The target was an SCP domain-containing protein from Aspergillus.

Target sequence: MDSNGLFPFITTVSAKLHYVELYSPLTMDTQDRSSVTPSASNMKPIEWDEGLATAAQQLADSCKFEHNRAGQNLYEGSDPADLVKQAIDAWHNEHKDYNYDSNTCGPNAICGHYTQVVWADSSKVGMAVSSRKCESGMYIVVANYDPVGNYAGEKPYKQQ

Starting minibinder sequence: MLSFEELKKLVKKAVKAQIRSKNSDSKKLIKKAEKLEKELLKEFKGRKLSEEEKEELEDIIVEVLKKYVYFGKEDKQVRKKAKKILEYRLKKAE

Predicted structure:
Amino acid sequence: MDSNGLFPFITTVSAKLHYVELYSPLTMDTQDRSSVTPSASNMKPIEWDEGLATAAQQLADSCKFEHNRAGQNLYEGSDPADLVKQAIDAWHNEHKDYNYDSNTCGPNAICGHYTQVVWADSSKVGMAVSSRKCESGMYIVVANYDPVGNYAGEKPYKQQ
Amino acid sequence: MLSFEELKKLVKKAVKAQIRSKNSDSKKLIKKAEKLEKELLKEFKGRKLSEEEKEELEDIIVEVLKKYVYFGKEDKQVRKKAKKILEYRLKKAE
């Protein structure tokens, strides 16, 4: 059986394009993790986890913009175009307020979304967007990471 | 000038809106956060807060931070950040 899950459905180009879109969040997280400054010596590869994605979908579809577990990043937006990219960019942009050498975040800033994205031991991610616009006028994006990161007093990764 | 109970509600709304606006593309939410911040700074200007009142405001900020940023973290760990957030605003209002 050489259809090994890639082509048993054989809606060739359409399936391929949809498949790339499904893994776009993973590609972006992988790129963010590989490009940290300072460089990391221990950044684990990050893989997609369907269980984390299913849990992310359940929270996103609840339309409650609040955490229900540790190891979770949230974003909300009104424009569904590029919403996942917007979320990941917003989380990553917190690096601008983060000081790796001192492991501190600017006094009026939040850096915990960035540090979770680049948490070296977090080897799994699952992400989802709410299937509809919530009553707030927003879609919700949820990303779940495992193992959970952001332990107090710990840096997200070891410097090379 | 708001009562202290009304001030607590404003602090909760302002900090919540600031966090959400940083994780949103919504111009409406950004404007709400800016409006609430201005209102909060006006209420802090010239107001003397007892240490007990500061602790109550910190408790509110800890609640917000645990809900939207530091889920599952202990209050003691989050309170250090909450103090910085409150101090920043008190100083900015001067």

All structures and binding effects here were computed rather than measured, and these predictions could be mistaken.

The first step was Y68F+R89L, and this variant was predicted to bind far worse than the starting design. Binder Tyr68 had rested against target Phe65 and Glu66, its backbone hydrogen-bonded to His67, while binder Arg89 had hydrogen-bonded to target Asn108. Both replacements removed polar groups, but the variant could not be placed reliably, and neither could be blamed alone. The starting design remained the template, meaning the best design so far, on which each step was built.

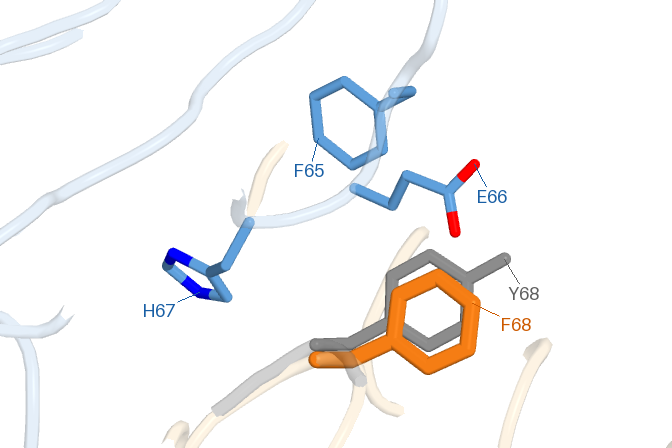
Y68F is shown beside target Phe65, Glu66 and His67, with the old side chain gray, the new one orange and target residues blue. Throughout, dashed lines are the polar contacts of just the one model drawn; only those that persist from model to model count as bonds in the text.

Carrying R20E+L65F, the binder was severely impaired in predicted binding. Binder Arg20, in the first helix, had lain against target Phe65 and formed a salt bridge with Glu76, whereas binder Leu65 had only grazed target Ile110. No dependable pose emerged. Glutamate plausibly turned an attraction to Glu76 into repulsion, although the bulkier phenylalanine may have contributed.

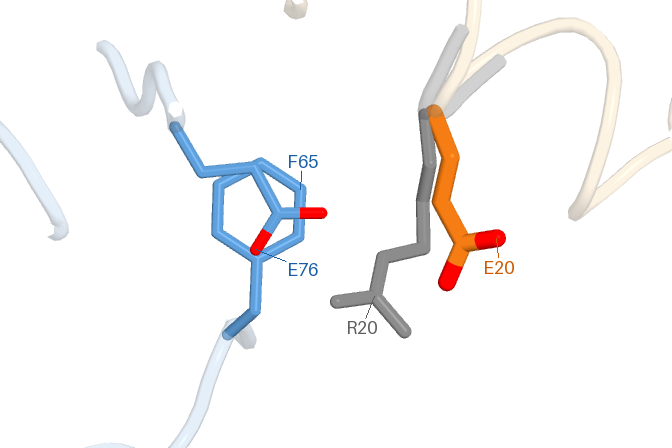
R20E is shown with target Phe65 and Glu76.

As a result of D25A+Y88F, computed affinity was lost. From a binder loop, Asp25 had hydrogen-bonded along target Tyr75, Glu76 and Ser78, and in the fourth helix, binder Tyr88 had leaned on target Asn108. Alanine could not supply aspartate's side-chain bond to the Ser78 backbone, but with two replacements and an uncertain pose, the cause stayed open.

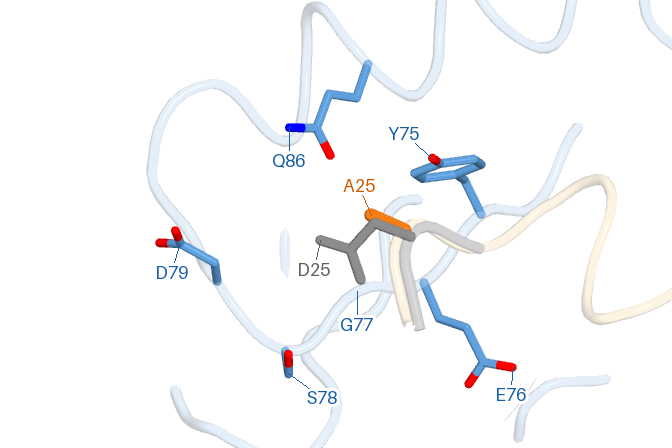
D25A is shown along target Tyr75, Glu76, Gly77 and Ser78.

Following Y88T alone, the target was expected to be bound worse than by the template. The new contacts were unresolved, but threonine is much shorter than tyrosine and may have failed to reach target Asn108.

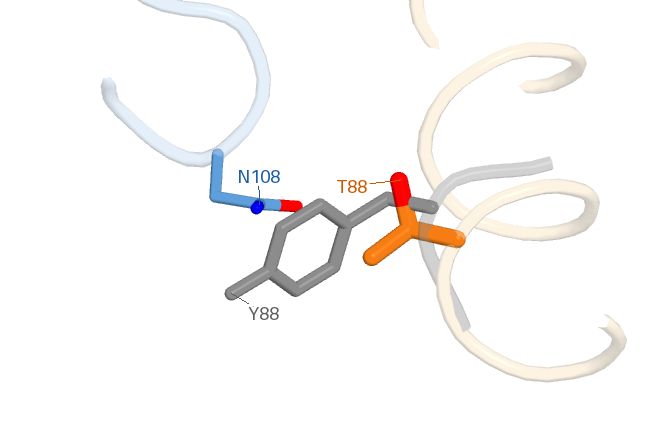
Y88T is shown next to target Asn108.

The Y88V variant also bound worse in the prediction, again without a trustworthy pose. Valine resembles threonine in shape but is nonpolar, so a short, branched side chain fell short with or without a hydroxyl. That suggested that tyrosine's size or flat ring mattered beside target Asn108.

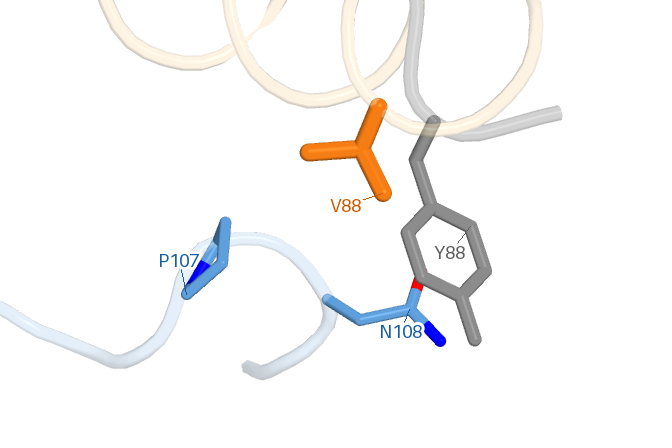
Y88V is shown near target Pro107 and Asn108.

With D25H+V69A, the binder was impaired in modelled binding relative to the template. Histidine put a ring in place of the binder carboxylate that had bonded to target Ser78, and alanine trimmed binder Val69, which had touched target Ile110 from the third helix. Either the polar or the hydrophobic contact could have suffered, and no clear pose distinguished them.

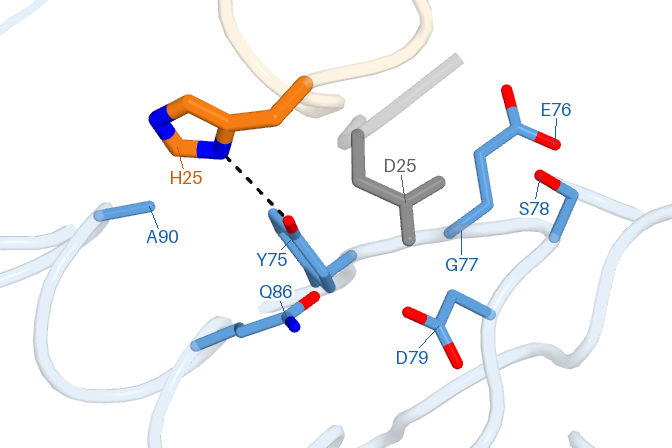
D25H is shown with the target stretch from Tyr75 to Asp79.

Predicted affinity fell as a result of L65M+F71W. Binder Leu65 had hardly met target Ile110, but Phe71, in a binder loop, had lain along target His67, Asn68, Arg69 and Ala70. The larger tryptophan may have fitted that loop poorly, though the variant's placement was uncertain and methionine's share unknown.

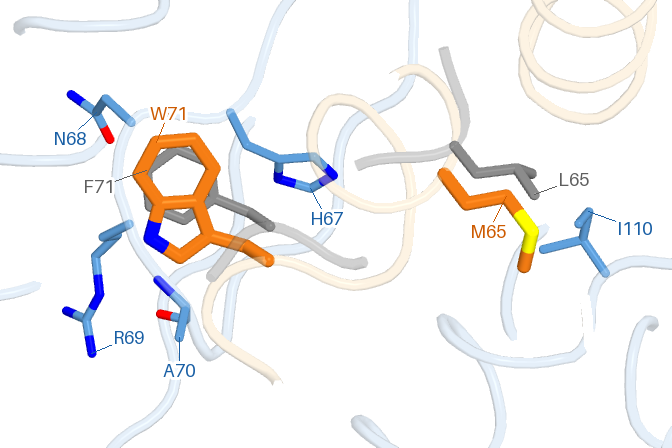
L65M+F71W is shown with target His67 through Ala70 and Ile110.

After R20E+K67M, the target was predicted to be held far more weakly than by the template. Binder Arg20 and Lys67 had formed salt bridges with target Glu76 and Glu66, respectively, and this step reversed one charge and erased the other. No reliable complex was found. Both variants containing R20E had now fared very badly, consistent with this acidic patch favoring positive partners, although R20E was never tested alone.

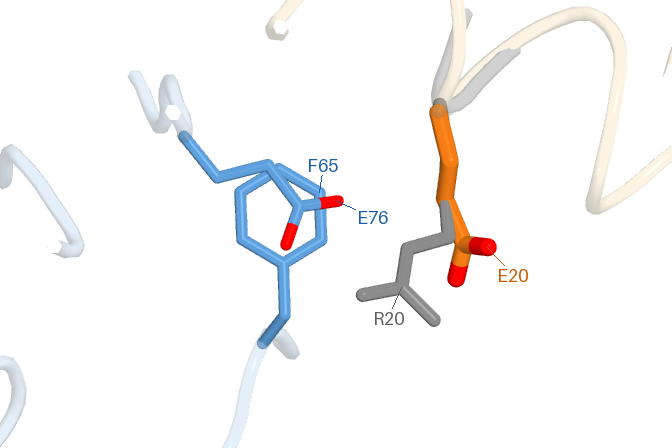
R20E is shown near target Phe65 and Glu76, with the variant laid onto the earlier design's pose.

The K81S variant was computed to bind worse than the template. From the fourth helix, binder Lys81 had hydrogen-bonded to the backbone of target Gly106, Pro107 and Ala109. Serine can donate a hydrogen bond too, but it was probably too short to span that gap, an inference with no firm pose to confirm it.

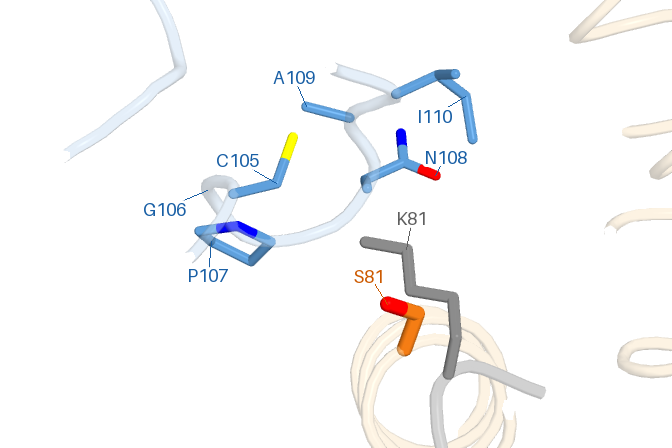
K81S is shown facing the target loop from Cys105 to Ile110.

Carrying K81Q, the binder was improved in predicted binding. Gln81 kept the bonds to the backbone of target Gly106 and Ala109 and gave up the one to Pro107. Glutamine offers much of lysine's reach with a neutral amide, so, taken with serine, the result suggested that length and hydrogen bonding mattered more than charge.

Elsewhere, binder Tyr70 met target Gly112, binder Lys84 bonded to the backbone of target Cys105, and binder Tyr88 settled against target Pro107. Binder Lys67 lost its backbone bond to target His67, and binder Tyr68 left target Glu66. The K81Q variant became the template.

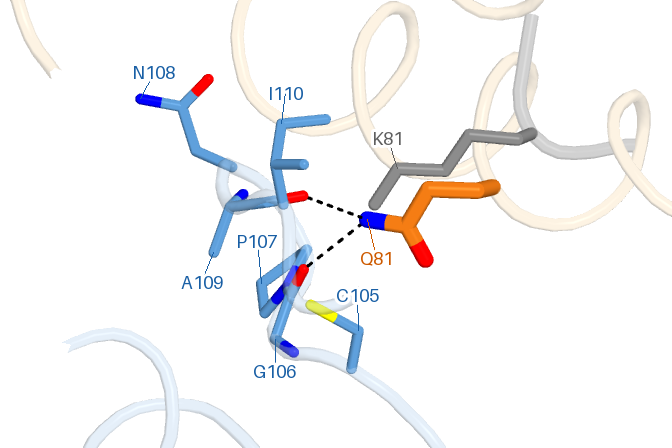
K81Q is shown with the target loop that includes Gly106, Pro107 and Ala109.

As a result of I19M+K67R, modelled affinity was lost relative to this new template. Binder Met19 made fuller contact with target Ile110 than isoleucine had, and binder Arg67 preserved the packing and salt bridge with target Glu66. Binder Asp25 lost its backbone hydrogen bond to target Tyr75, but the contacts did not really explain the decline.

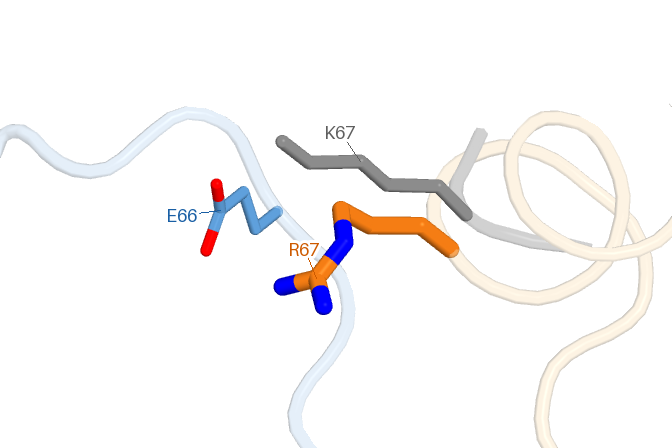
K67R is shown beside target Glu66.

Following S24H, the target was expected to be bound far worse than by the template. In the binder loop, Ser24 had sat against target Glu76 and hydrogen-bonded to its backbone. The variant had no convincing pose, but a histidine ring may have been too bulky where the loop ran so close to the target strand.

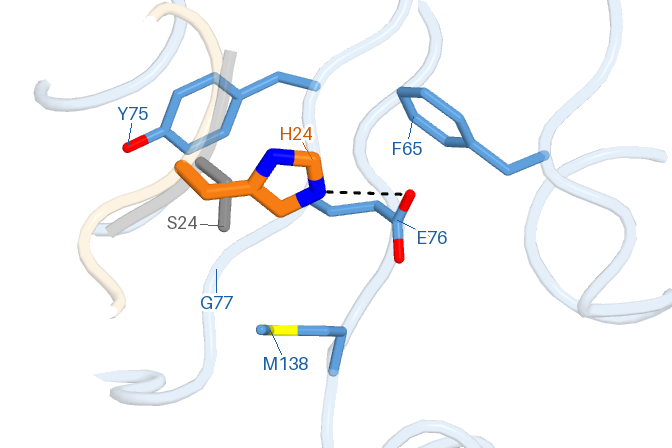
S24H is shown among target Phe65, Tyr75, Glu76, Gly77 and Met138.

The Q18N+N23I variant was predicted to bind far better than the template. Binder Asn23, in the same loop, had touched target Tyr75 and hydrogen-bonded to Trp91. Ile23 gave up that bond and nestled against target Phe65, Tyr75 and His113, keeping the backbone bond to Glu76. In the first helix, binder Gln18 had hydrogen-bonded to target Asn108, which the shorter Asn18 only brushed.

Binder Lys22 also gained contact with target Ile110, and the backbones of binder Tyr68 and Val69 bonded to target His113 and His67, respectively, while binder Ser24 stopped resting on target Glu76. A hydrophobic side chain among aromatic rings was an appealing explanation, but neither replacement was tested separately. Both joined K81Q in the template.

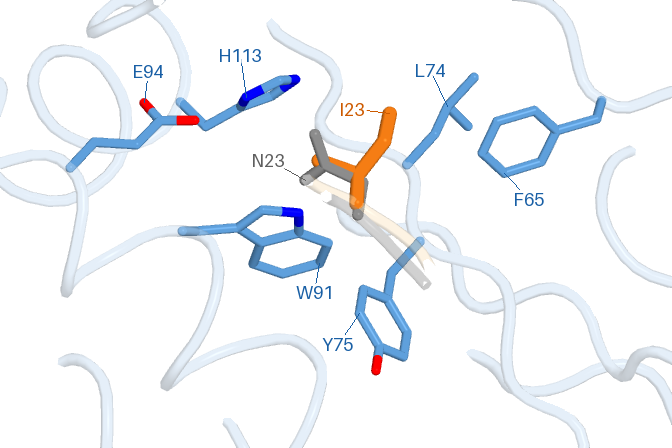
N23I is shown among target Phe65, Tyr75, Trp91 and His113.

With Y88M, the binder was impaired in computed binding relative to that template. Binder Tyr88 had covered target Pro107 and Asn108, whereas Met88 touched only Pro107, and binder Gln77 lost its hydrogen bond to the backbone of target Asn150. As with threonine and valine, the missing ring offered a plausible reason, since aromatic faces sit well against prolines and amides.

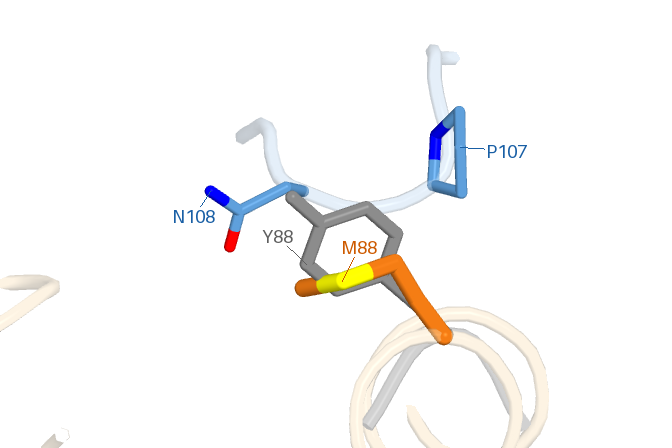
Y88M is shown against target Pro107 and Asn108.

Predicted affinity dropped as a result of Y68N+F71W. Binder Tyr68 had lain against target Phe65, with backbone bonds to His67 and His113, while the new asparagine scarcely reached His67. Binder Trp71 exchanged phenylalanine's contacts with target His67, Asn68 and Arg69 for Ala70 and Asn150, adding backbone bonds to Asn150 and Ala152.

Binder Ile23 and Ser24 gained contacts with target Leu74 and Glu76, respectively, but binder Lys67 lost its packing and salt bridge with target Glu66, and binder Val69 its bond to target His67. The gains apparently did not repay the losses, and the template stayed unchanged.

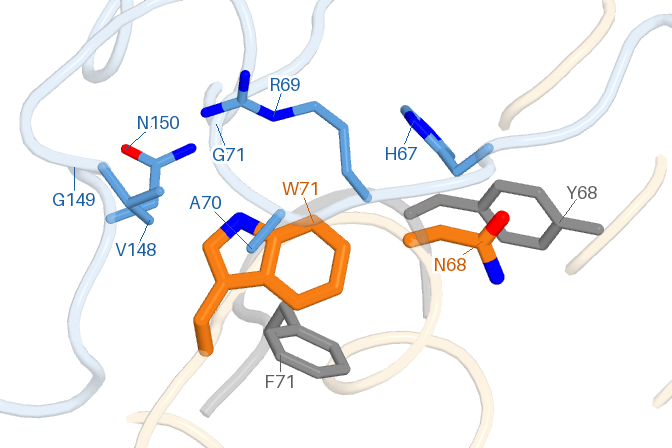
Y68N+F71W is shown near target His67, Arg69, Ala70 and Asn150, with the old binder laid onto the new pose.

The best design overall therefore carried Q18N+N23I+K81Q. Its interface was modelled with confidence, and it was predicted to bind far better than the start.

Final sequence: MLSFEELKKLVKKAVKANIRSKISDSKKLIKKAEKLEKELLKEFKGRKLSEEEKEELEDIIVEVLKKYVYFGKEDKQVRKQAKKILEYRLKKAE

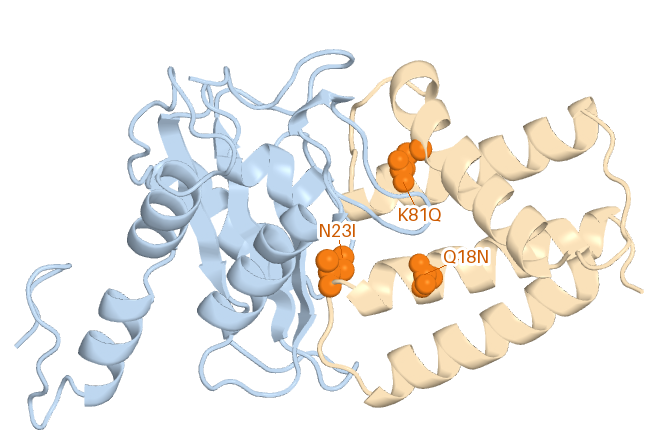
The whole final complex is shown with the target pale blue, the binder pale orange and the side chains that differ from the start as orange spheres.

So what did this target want from a binder? The predictions favored a design with hydrophobic Ile23 against target Phe65, Tyr75 and His113, accompanied by binder Asn18. Next to Ile23, they favored a small Ser24 and retained Asp25, in a loop whose backbone bonded to the target strand at Glu76. Positive binder Arg20 and Lys67 paired with target Glu76 and Glu66, while binder Tyr68, Val69 and Phe71 supplied aromatic and hydrophobic surface around target Phe65, His67 and Ile110. Facing the target loop from Cys105 to Ala109, the predictions preferred a long, neutral hydrogen-bond donor, glutamine, at binder position 81, and tyrosine at 88.

They disfavored histidine's bulk at binder position 24, a short serine at 81, and the nonaromatic side chains tried at 88. On the less certain evidence of paired replacements, they also argued against a negative charge at 20, giving up Asp25 or Tyr68, and enlarging Phe71 to tryptophan.